Biochemist: The target is a type II toxin-antitoxin system death-on-curing family toxin from a Candidatus Aenigmatarchaeota archaeon, or possibly one domain of it: MTSHLTFENILELNRVLINQFGDGPAEIKDIGTLEFIIDKASMAKDIYREAAILLYEINTKHPFWGGNKRTAFEAAKIFLRSNNIKIKIDYDEALKFINKMASGKITYQKTLEWIKEIVVK

The starting binder is a nanobody, numbered sequentially along its chain: EVQLVESGGGQVETGGSLRLSCQASGSFSSILIMAWFRQRPGKEREFVATIRLSDGKTTYGSSVKGRFTISRDNAKSTVYLQMNSLKPEDTAVYYCYALLPDSESWGQGTQVTVSS

The two are predicted to dock like this:
Amino acid sequence: MTSHLTFENILELNRVLINQFGDGPAEIKDIGTLEFIIDKASMAKDIYREAAILLYEINTKHPFWGGNKRTAFEAAKIFLRSNNIKIKIDYDEALKFINKMASGKITYQKTLEWIKEIVVK
Amino acid sequence: EVQLVESGGGQVETGGSLRLSCQASGSFSSILIMAWFRQRPGKEREFVATIRLSDGKTTYGSSVKGRFTISRDNAKSTVYLQMNSLKPEDTAVYYCYALLPDSESWGQGTQVTVSS
């Protein structure tokens, strides 16, 4: 049984991350966008695709006024860990990858491949 | 696999109304979510409205809530976007979207132009 992140989980995660790092206003820009992302993610056919959708869609559709990159990254990590998936991340390389994704230079398919690469087998 | 065909776009004055239609061909019963997105001139594609086909739950983008209504007609494999109280800011190409278990589909878009 997959443990899914809720709307409230991701909203609170954004608030915590903005509070901690000061990356803009701690406020949702578009509630409907976040709800769409969560619905899409929850209907993914496996855990890796669900994590990739969370990371990719939050980072590229910008449901928040600030902290979208950080929220997307942390949401994907929390989702994987809460579903007992062990991950190992080089944080310098991850930040470069996520910045490229936010600028439109990384596809969803490459995001999925990256998610699978960080999983510890 | 599903193909989506939008219709109902056109030119309308500020304050006017339009109704967009999106007819799905193929596996309509397999569709999980249908949605409308739009791309305004010089802007990124943005969320407009969604309907979850299992229970009919609807959600709207903040810029259109109260003015736009998404609805469906399962017998016709069609989803509608009723757009009321149109503003020049609503000028965009509107895209229909469908999410299936293993895929997603986009329509080719229909132009809506709202004149002052």
């Amino acid at each position: 049984m997959t443990s899914h992140l809720t709307f409230e989980n991701i909203l609170e995660l954004n608030r915590v991350l903005i509070n901690q790092f000061g990356d803009g206003p701690a406020e949702i820009k578009d509630i409907g966008t976040l709800e769409f992302i969560i619905d899409k993610a929850s209907m993914a056919k496996d855990i890796y695709r669900e994590a990739a959708i969370l990371l990719y869609e939050i980072n590229t559709k910008h449901p928040f006024w600030g902290g979208n990159k950080r929220t997307a990254f942390e949401a994907a990590k929390i989702f994987l860990r809460s579903n007992n998936i062990k991950i190992k991340i080089d944080y310098d390389e991850a930040l470069k990858f996520i910045n490229k994704m936010a600028s439109g230079k990384i596809t969803y398919q490459k995001t999925l491949e990256w998610i699978k690469e960080i999983v510890v087998k | 696999e599903v193909q989506l065909v939008e219709s109902g776009g056109g030119q309308v004055e500020t304050g006017g109304s339009l109704r967009l239609s999106c007819q799905a061909s193929g596996s309509f019963s397999s569709i999980l979510i249908m949605a409308w997105f739009r791309q305004r001139p010089g802007k990124e594609r943005e969320f407009v409205a969604t309907i979850r086909l299992s229970d009919g739950k609807t959600t709207y983008g903040s810029s259109v809530k109260g003015r736009f209504t998404i609805s469906r007609d399962n017998a016709k494999s069609t989803v509608y976007l009723q757009m009321n109280s149109l503003k020049p800011e609503d000028t965009a190409v509107y895209y229909c979207y469908a999410l299936l278990p293993d895929s997603e589909s986009w329509g080719q878009g229909t132009q809506v132009t709202v004149s002052s």

Structural biologist: Every structure and every change in binding here comes from computation rather than measurement.

Biochemist: The binder's L53, in CDR2, has no steady contact with the target. Does L53M weaken or strengthen the grip?

Structural biologist: It strengthens the predicted grip, so L53M enters the parent sequence. Methionine makes no steady contact either, which leaves the gain unexplained.

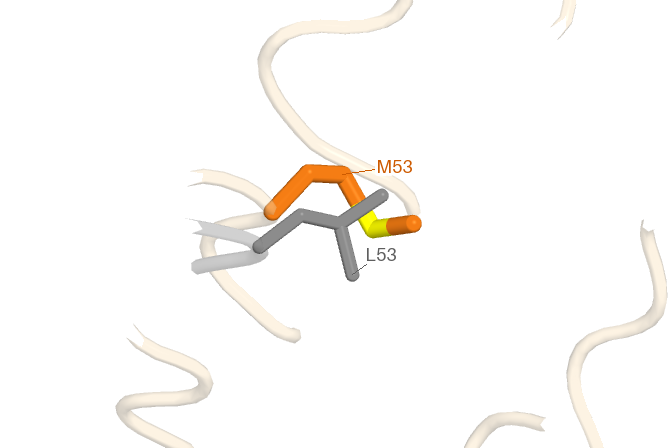
Binder mutation L53M, with no target residue near enough to draw; close-ups show the old side chain in gray, the new in orange and target residues in blue. Throughout, dashed lines are the polar contacts of just the one model drawn; a bond that most other predictions lack is treated as absent in the text.

Biochemist: Y97, in CDR3, packs against the target's F36 and hydrogen-bonds to its K40. Is binding lower or higher after Y97R?

Structural biologist: Far lower in the prediction, and the design has no reliable placement on the target. Arginine may bring an unwelcome positive charge near the target's lysines.

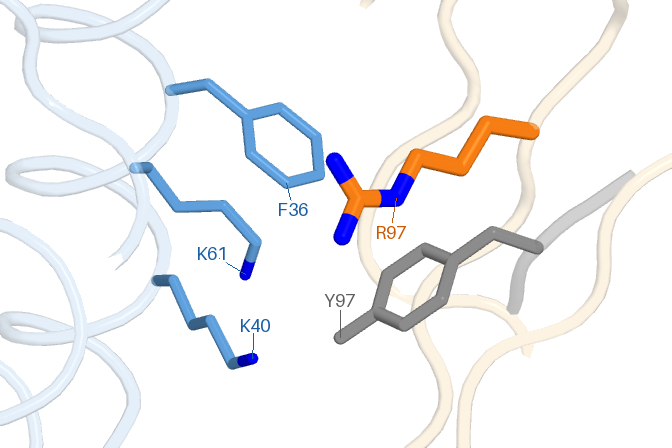
Y97R beside target residues F36, K40 and K61.

Biochemist: L32, in CDR1, rests on the target's M43, while Y97 meets F36 and K40. True or false: L32M/Y97Q would boost affinity.

Structural biologist: False; predicted affinity falls sharply, and no convincing complex emerges. Either mutation, or the combination, could be responsible.

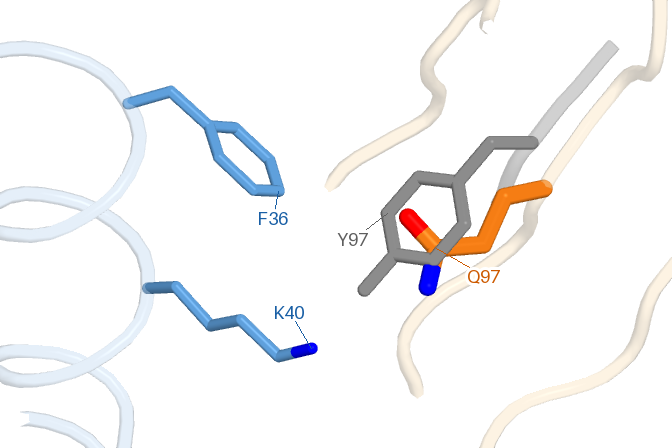
Y97Q, one mutation of the pair, with target residues F36 and K40.

Biochemist: R52, in CDR2, forms a salt bridge with the target's D39 and leans on its M43. How does R52N alter recognition?

Structural biologist: Modelled recognition worsens greatly, and the binder's position becomes uncertain. Short, neutral asparagine probably cannot replace arginine's reach and charge.

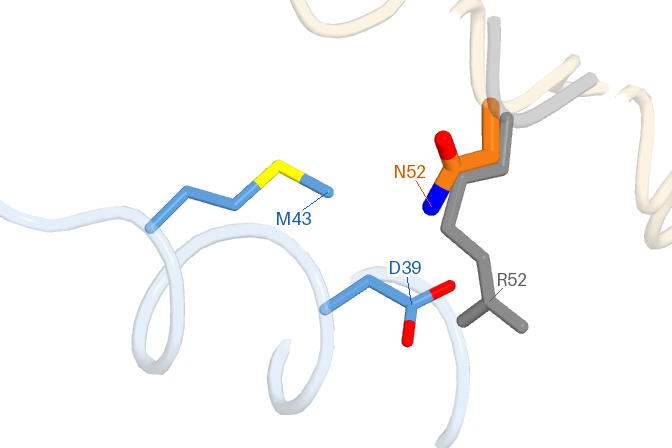
R52N with target residues D39 and M43.

Biochemist: I33, in CDR1, touches the target's D39 and M43, while G56, in CDR2, makes no lasting contact. How would binding shift with I33M/G56D?

Structural biologist: It is predicted to strengthen, and both mutations join the parent sequence. M33 keeps those contacts and adds the target's F36 and K40, while D56 stays out of contact. The binder's T50 now packs against F36, and its K57 forms a salt bridge with D39. Flexible methionine may fit this helical surface better than branched isoleucine, but neither mutation can be credited alone.

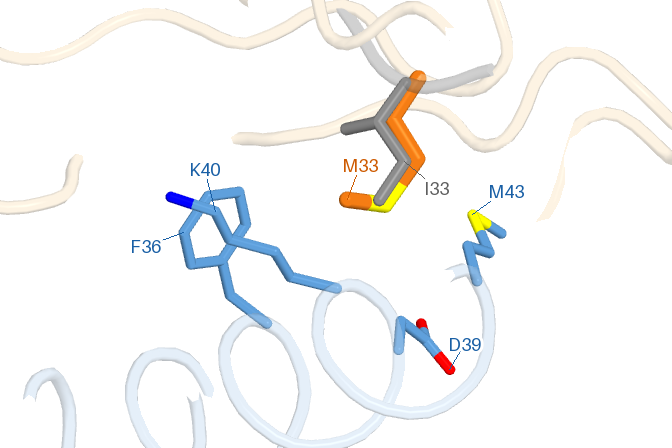
I33M with target residues F36, D39, K40 and M43.

Biochemist: R52 still pairs with the target's D39 and lies against M43. Assess whether R52Q damages binding.

Structural biologist: It does; predicted binding suffers badly. Glutamine hydrogen-bonds to D39 but loses M43, and the binder's T50 leaves F36. A neutral hydrogen bond seems a poor substitute for the salt bridge and packing together.

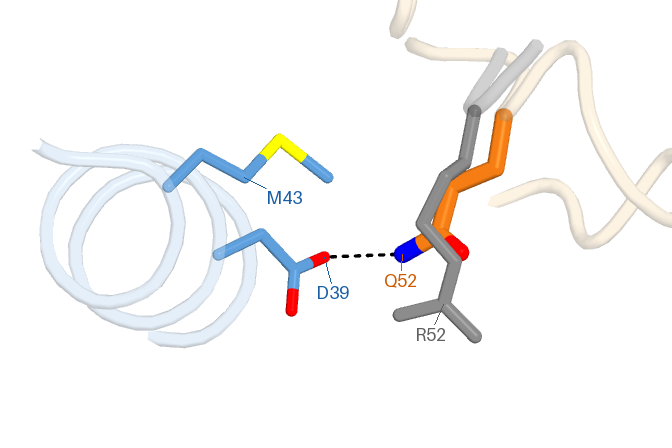
R52Q with target residues D39 and M43.

Biochemist: The binder's M33 spans the target's F36, D39, K40 and M43. Does M33H weaken or strengthen the grip?

Structural biologist: It greatly weakens the computed grip, leaving no dependable binding arrangement. A rigid, polar ring probably cannot nestle among those residues as methionine does.

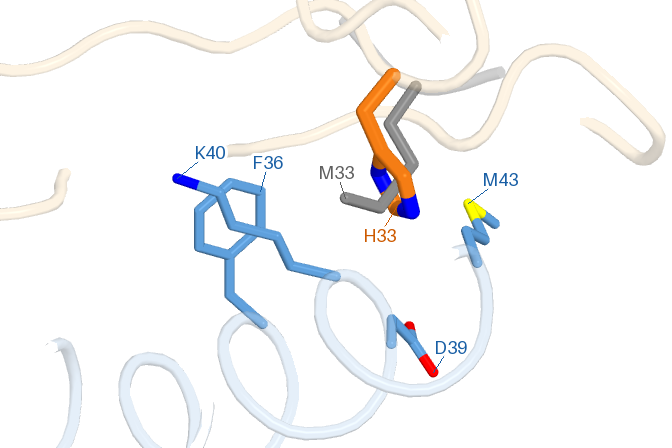
M33H among target residues F36, D39, K40 and M43.

Biochemist: T59, in CDR2, sits against the target's G32 and E35. Is binding lower or higher after T59V?

Structural biologist: Neither; the prediction is essentially the same, and the parent sequence keeps threonine. Valine has a similar shape and touches the same residues, suggesting that the hydroxyl contributes little.

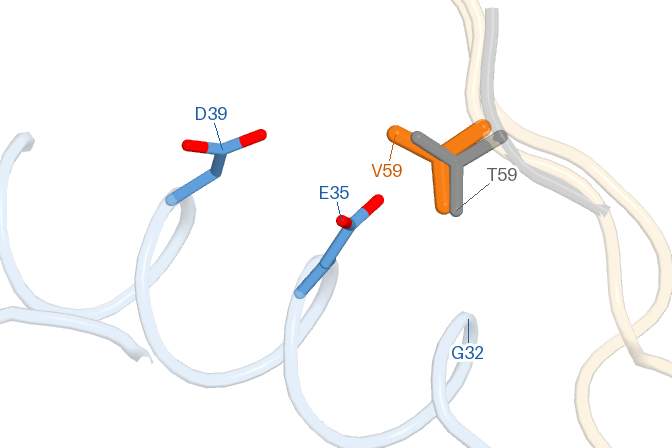
T59V near target residues G32, E35 and D39.

Biochemist: L99, in CDR3, packs against the target's K40 and M43. True or false: L99S would boost affinity.

Structural biologist: False; expected affinity drops steeply. Serine holds no steady contact, and is probably too small and polar to cover methionine and the hydrocarbon stem of lysine.

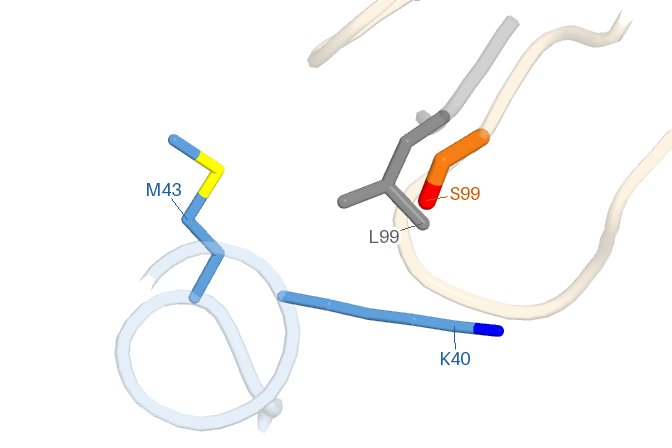
L99S with target residues K40 and M43.

Biochemist: In the current parent sequence, Y97 rests on the target's F36. How does Y97T alter recognition?

Structural biologist: Recognition worsens in the model. Threonine makes no lasting contact with the target. Losing the ring's packing may contribute, though that need not be the whole explanation.

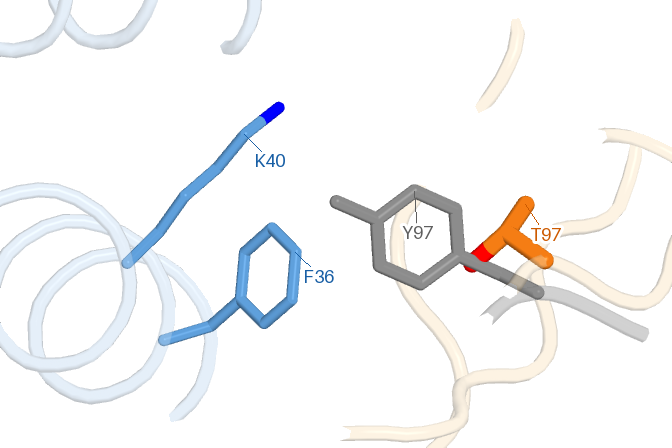
Y97T near target residues F36 and K40.

Biochemist: R52 engages the target's D39 and M43, and D102, in CDR3, forms a salt bridge with its K45. How would binding shift with R52N/D102T?

Structural biologist: It would be expected to weaken greatly. N52 only grazes M43, T102 has no steady partner, and the binder's M33 loses D39. Both salt bridges go, but R52N alone is already very costly in an earlier parent sequence, so the share due to D102T is unknown.

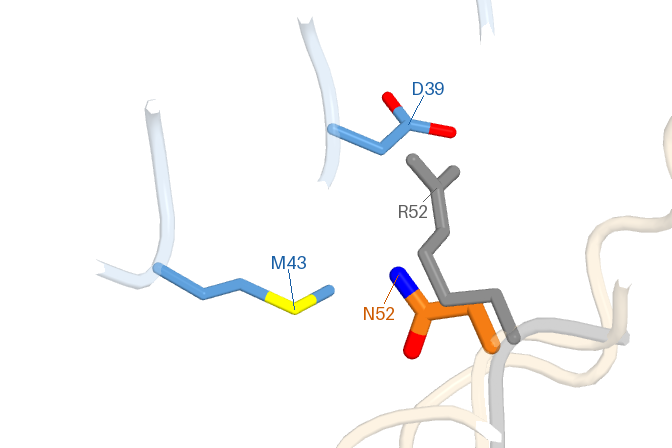
R52N, from the R52N/D102T design, with target residues D39 and M43.

Biochemist: Back at L99, which lies on the target's K40 and M43, assess whether L99F damages binding.

Structural biologist: It doesn't; predicted binding improves, and L99F is carried into the parent sequence. Phenylalanine touches the same two residues, and its broad nonpolar face plausibly covers them more fully.

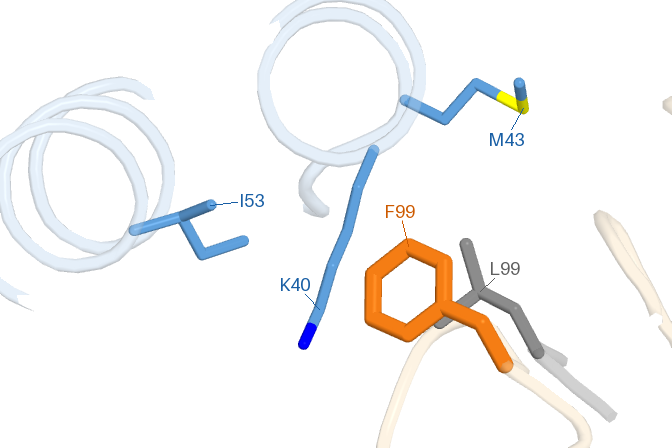
L99F with target residues K40, M43 and I53.

Biochemist: T50, in CDR2, touches the target's F36. Does T50L weaken or strengthen the grip?

Structural biologist: It weakens the modelled grip. Leucine still meets F36, and the binder's S62 gains a hydrogen bond to the target's D30, but M33 loses D39. The larger side chain may nudge the binder out of its best fit.

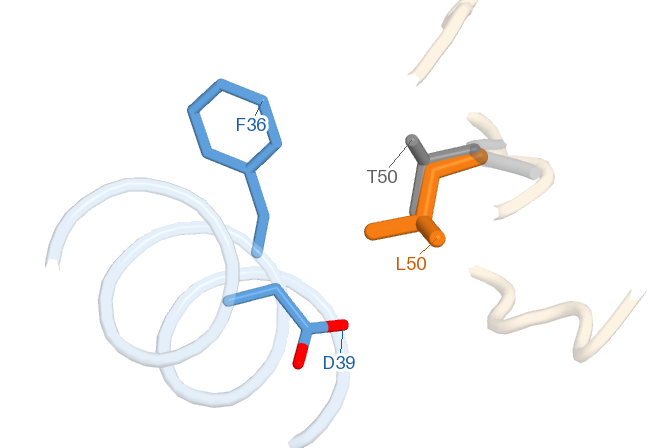
T50L with target residues F36 and D39.

Biochemist: K57, in CDR2, makes another salt bridge to the target's D39. Is binding lower or higher after K57P?

Structural biologist: Lower, by prediction. Proline makes no steady contact. The lost charge pair is a likely cause, although proline could also distort the backbone.

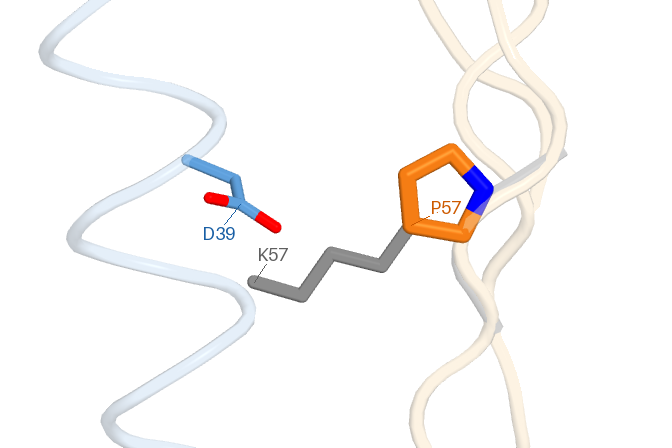
K57P with target residue D39.

Biochemist: S54, in CDR2, has no regular contact, while F99 covers the target's K40 and M43. True or false: S54G/F99D would boost affinity.

Structural biologist: False; computed affinity goes far down. G54 remains out of contact, and D99 touches K40 but loses M43. New contacts do not compensate: the binder's S62 hydrogen-bonds to D30, its P101 packs against K45, and its D102 forms a salt bridge with R49. I suspect the charged side chain on a nonpolar patch, but the two mutations are not separated.

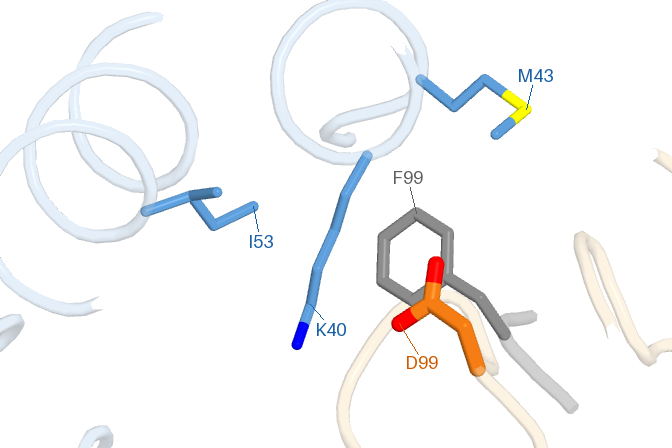
F99D with target residues K40, M43 and I53.

Biochemist: With F99 lying across the target's K40 and M43, how does F99P alter recognition?

Structural biologist: Predicted recognition becomes much worse, with no trustworthy docking position. Proline lacks the broad aromatic face and may also bend CDR3 unfavorably.

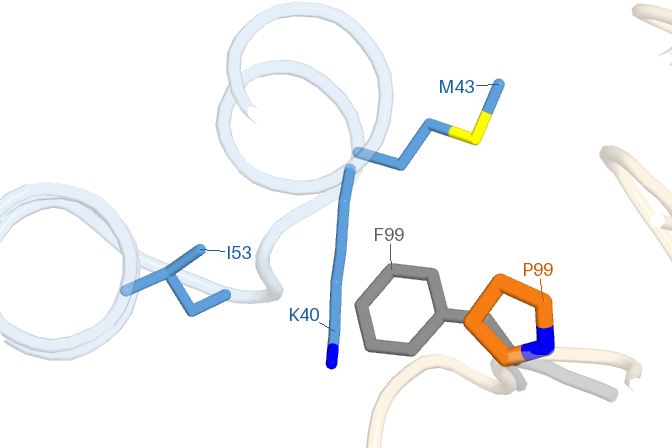
F99P with target residues K40, M43 and I53.

Biochemist: The binder's L32 leans on the target's M43. How would binding shift with L32W?

Structural biologist: The prediction is a large weakening. Tryptophan still touches M43, so the contacts do not explain it, though the ring may be too bulky here.

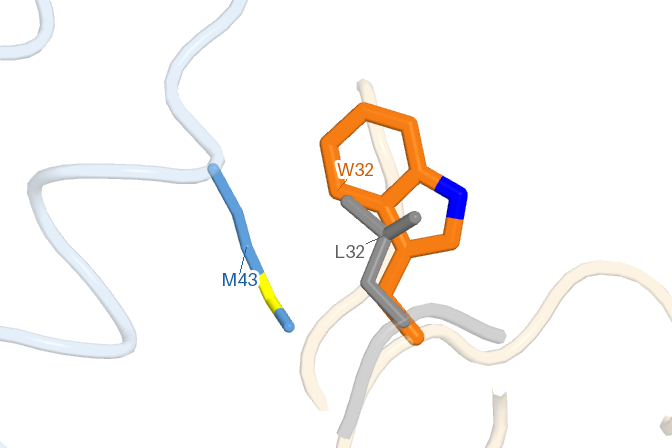
L32W with target residue M43.

Biochemist: Y97 now packs against the target's F36 and hydrogen-bonds to K40. Assess whether Y97N damages binding.

Structural biologist: It doesn't; predicted binding is about level, and the parent sequence retains tyrosine. Yet asparagine makes no steady contact, and the binder's F99 loses M43. The contacts do not account for this tolerance. The other replacements at 97 are made before L99F, so the background may matter.

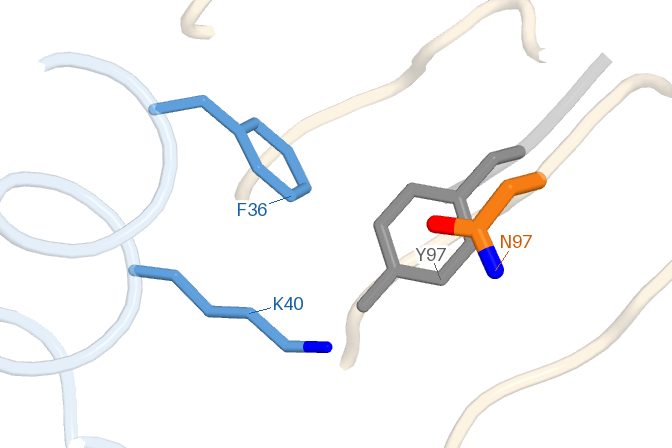
Y97N near target residues F36 and K40.

Biochemist: R52 holds the target's D39 and M43, and F99 rests on K40 and M43. Does R52I/F99Y weaken or strengthen the grip?

Structural biologist: It weakens the predicted grip. I52 packs against D39 and M43 but cannot form a salt bridge. Y99 touches K40 and hydrogen-bonds to its backbone but loses M43, while the binder's M33 loses D39. The missing charge would fit the other results at 52, but F99Y may contribute too.

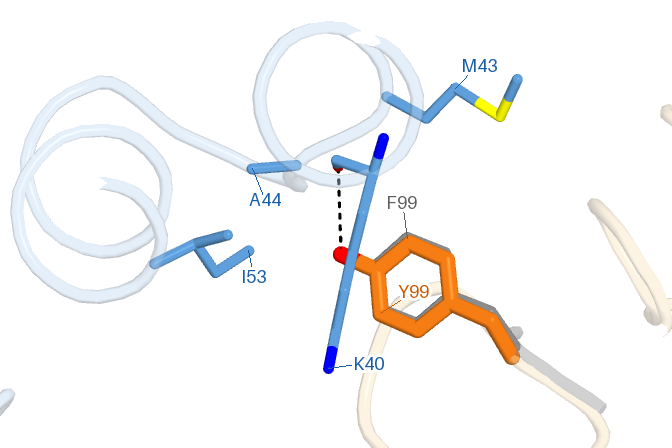
F99Y with target residues K40, M43, A44 and I53.

Biochemist: Which design comes out best overall?

Structural biologist: The one carrying I33M/L53M/G56D/L99F, which is predicted to bind far better than the start and has a confidently modelled interface: EVQLVESGGGQVETGGSLRLSCQASGSFSSILMMAWFRQRPGKEREFVATIRMSDDKTTYGSSVKGRFTISRDNAKSTVYLQMNSLKPEDTAVYYCYAFLPDSESWGQGTQVTVSS

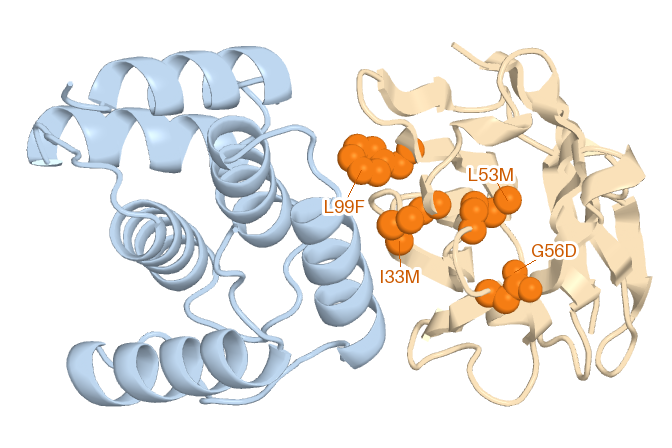
The whole final complex, with the target in pale blue, the binder in pale orange and the side chains that differ from the start as orange spheres.

Biochemist: What does this target want from a binder?

Structural biologist: The predictions favor nonpolar cover over the helical face bearing the target's F36, K40 and M43, flanked by complementary charges. On the binder, that means flexible methionine at 33, phenylalanine at 99, leucine at 32 and a small residue such as threonine at 50. The target's D39 is best met by the long, positive R52 and K57. Threonine and valine serve equally at 59. Tyrosine at 97 reaches F36 and K40, but the result with asparagine suggests it is not essential.

The binder's framework F37 and F47 also pack around F36, and its E104 and D102 pair with the target's K40 and K45, though none of these four is varied alone. M53 and D56 are carried along without steady contacts.

The predictions argue against neutral replacements for R52, histidine at 33, small or polar residues at 99, proline at 57 or 99, arginine or threonine at 97, and extra bulk at 32 or 50.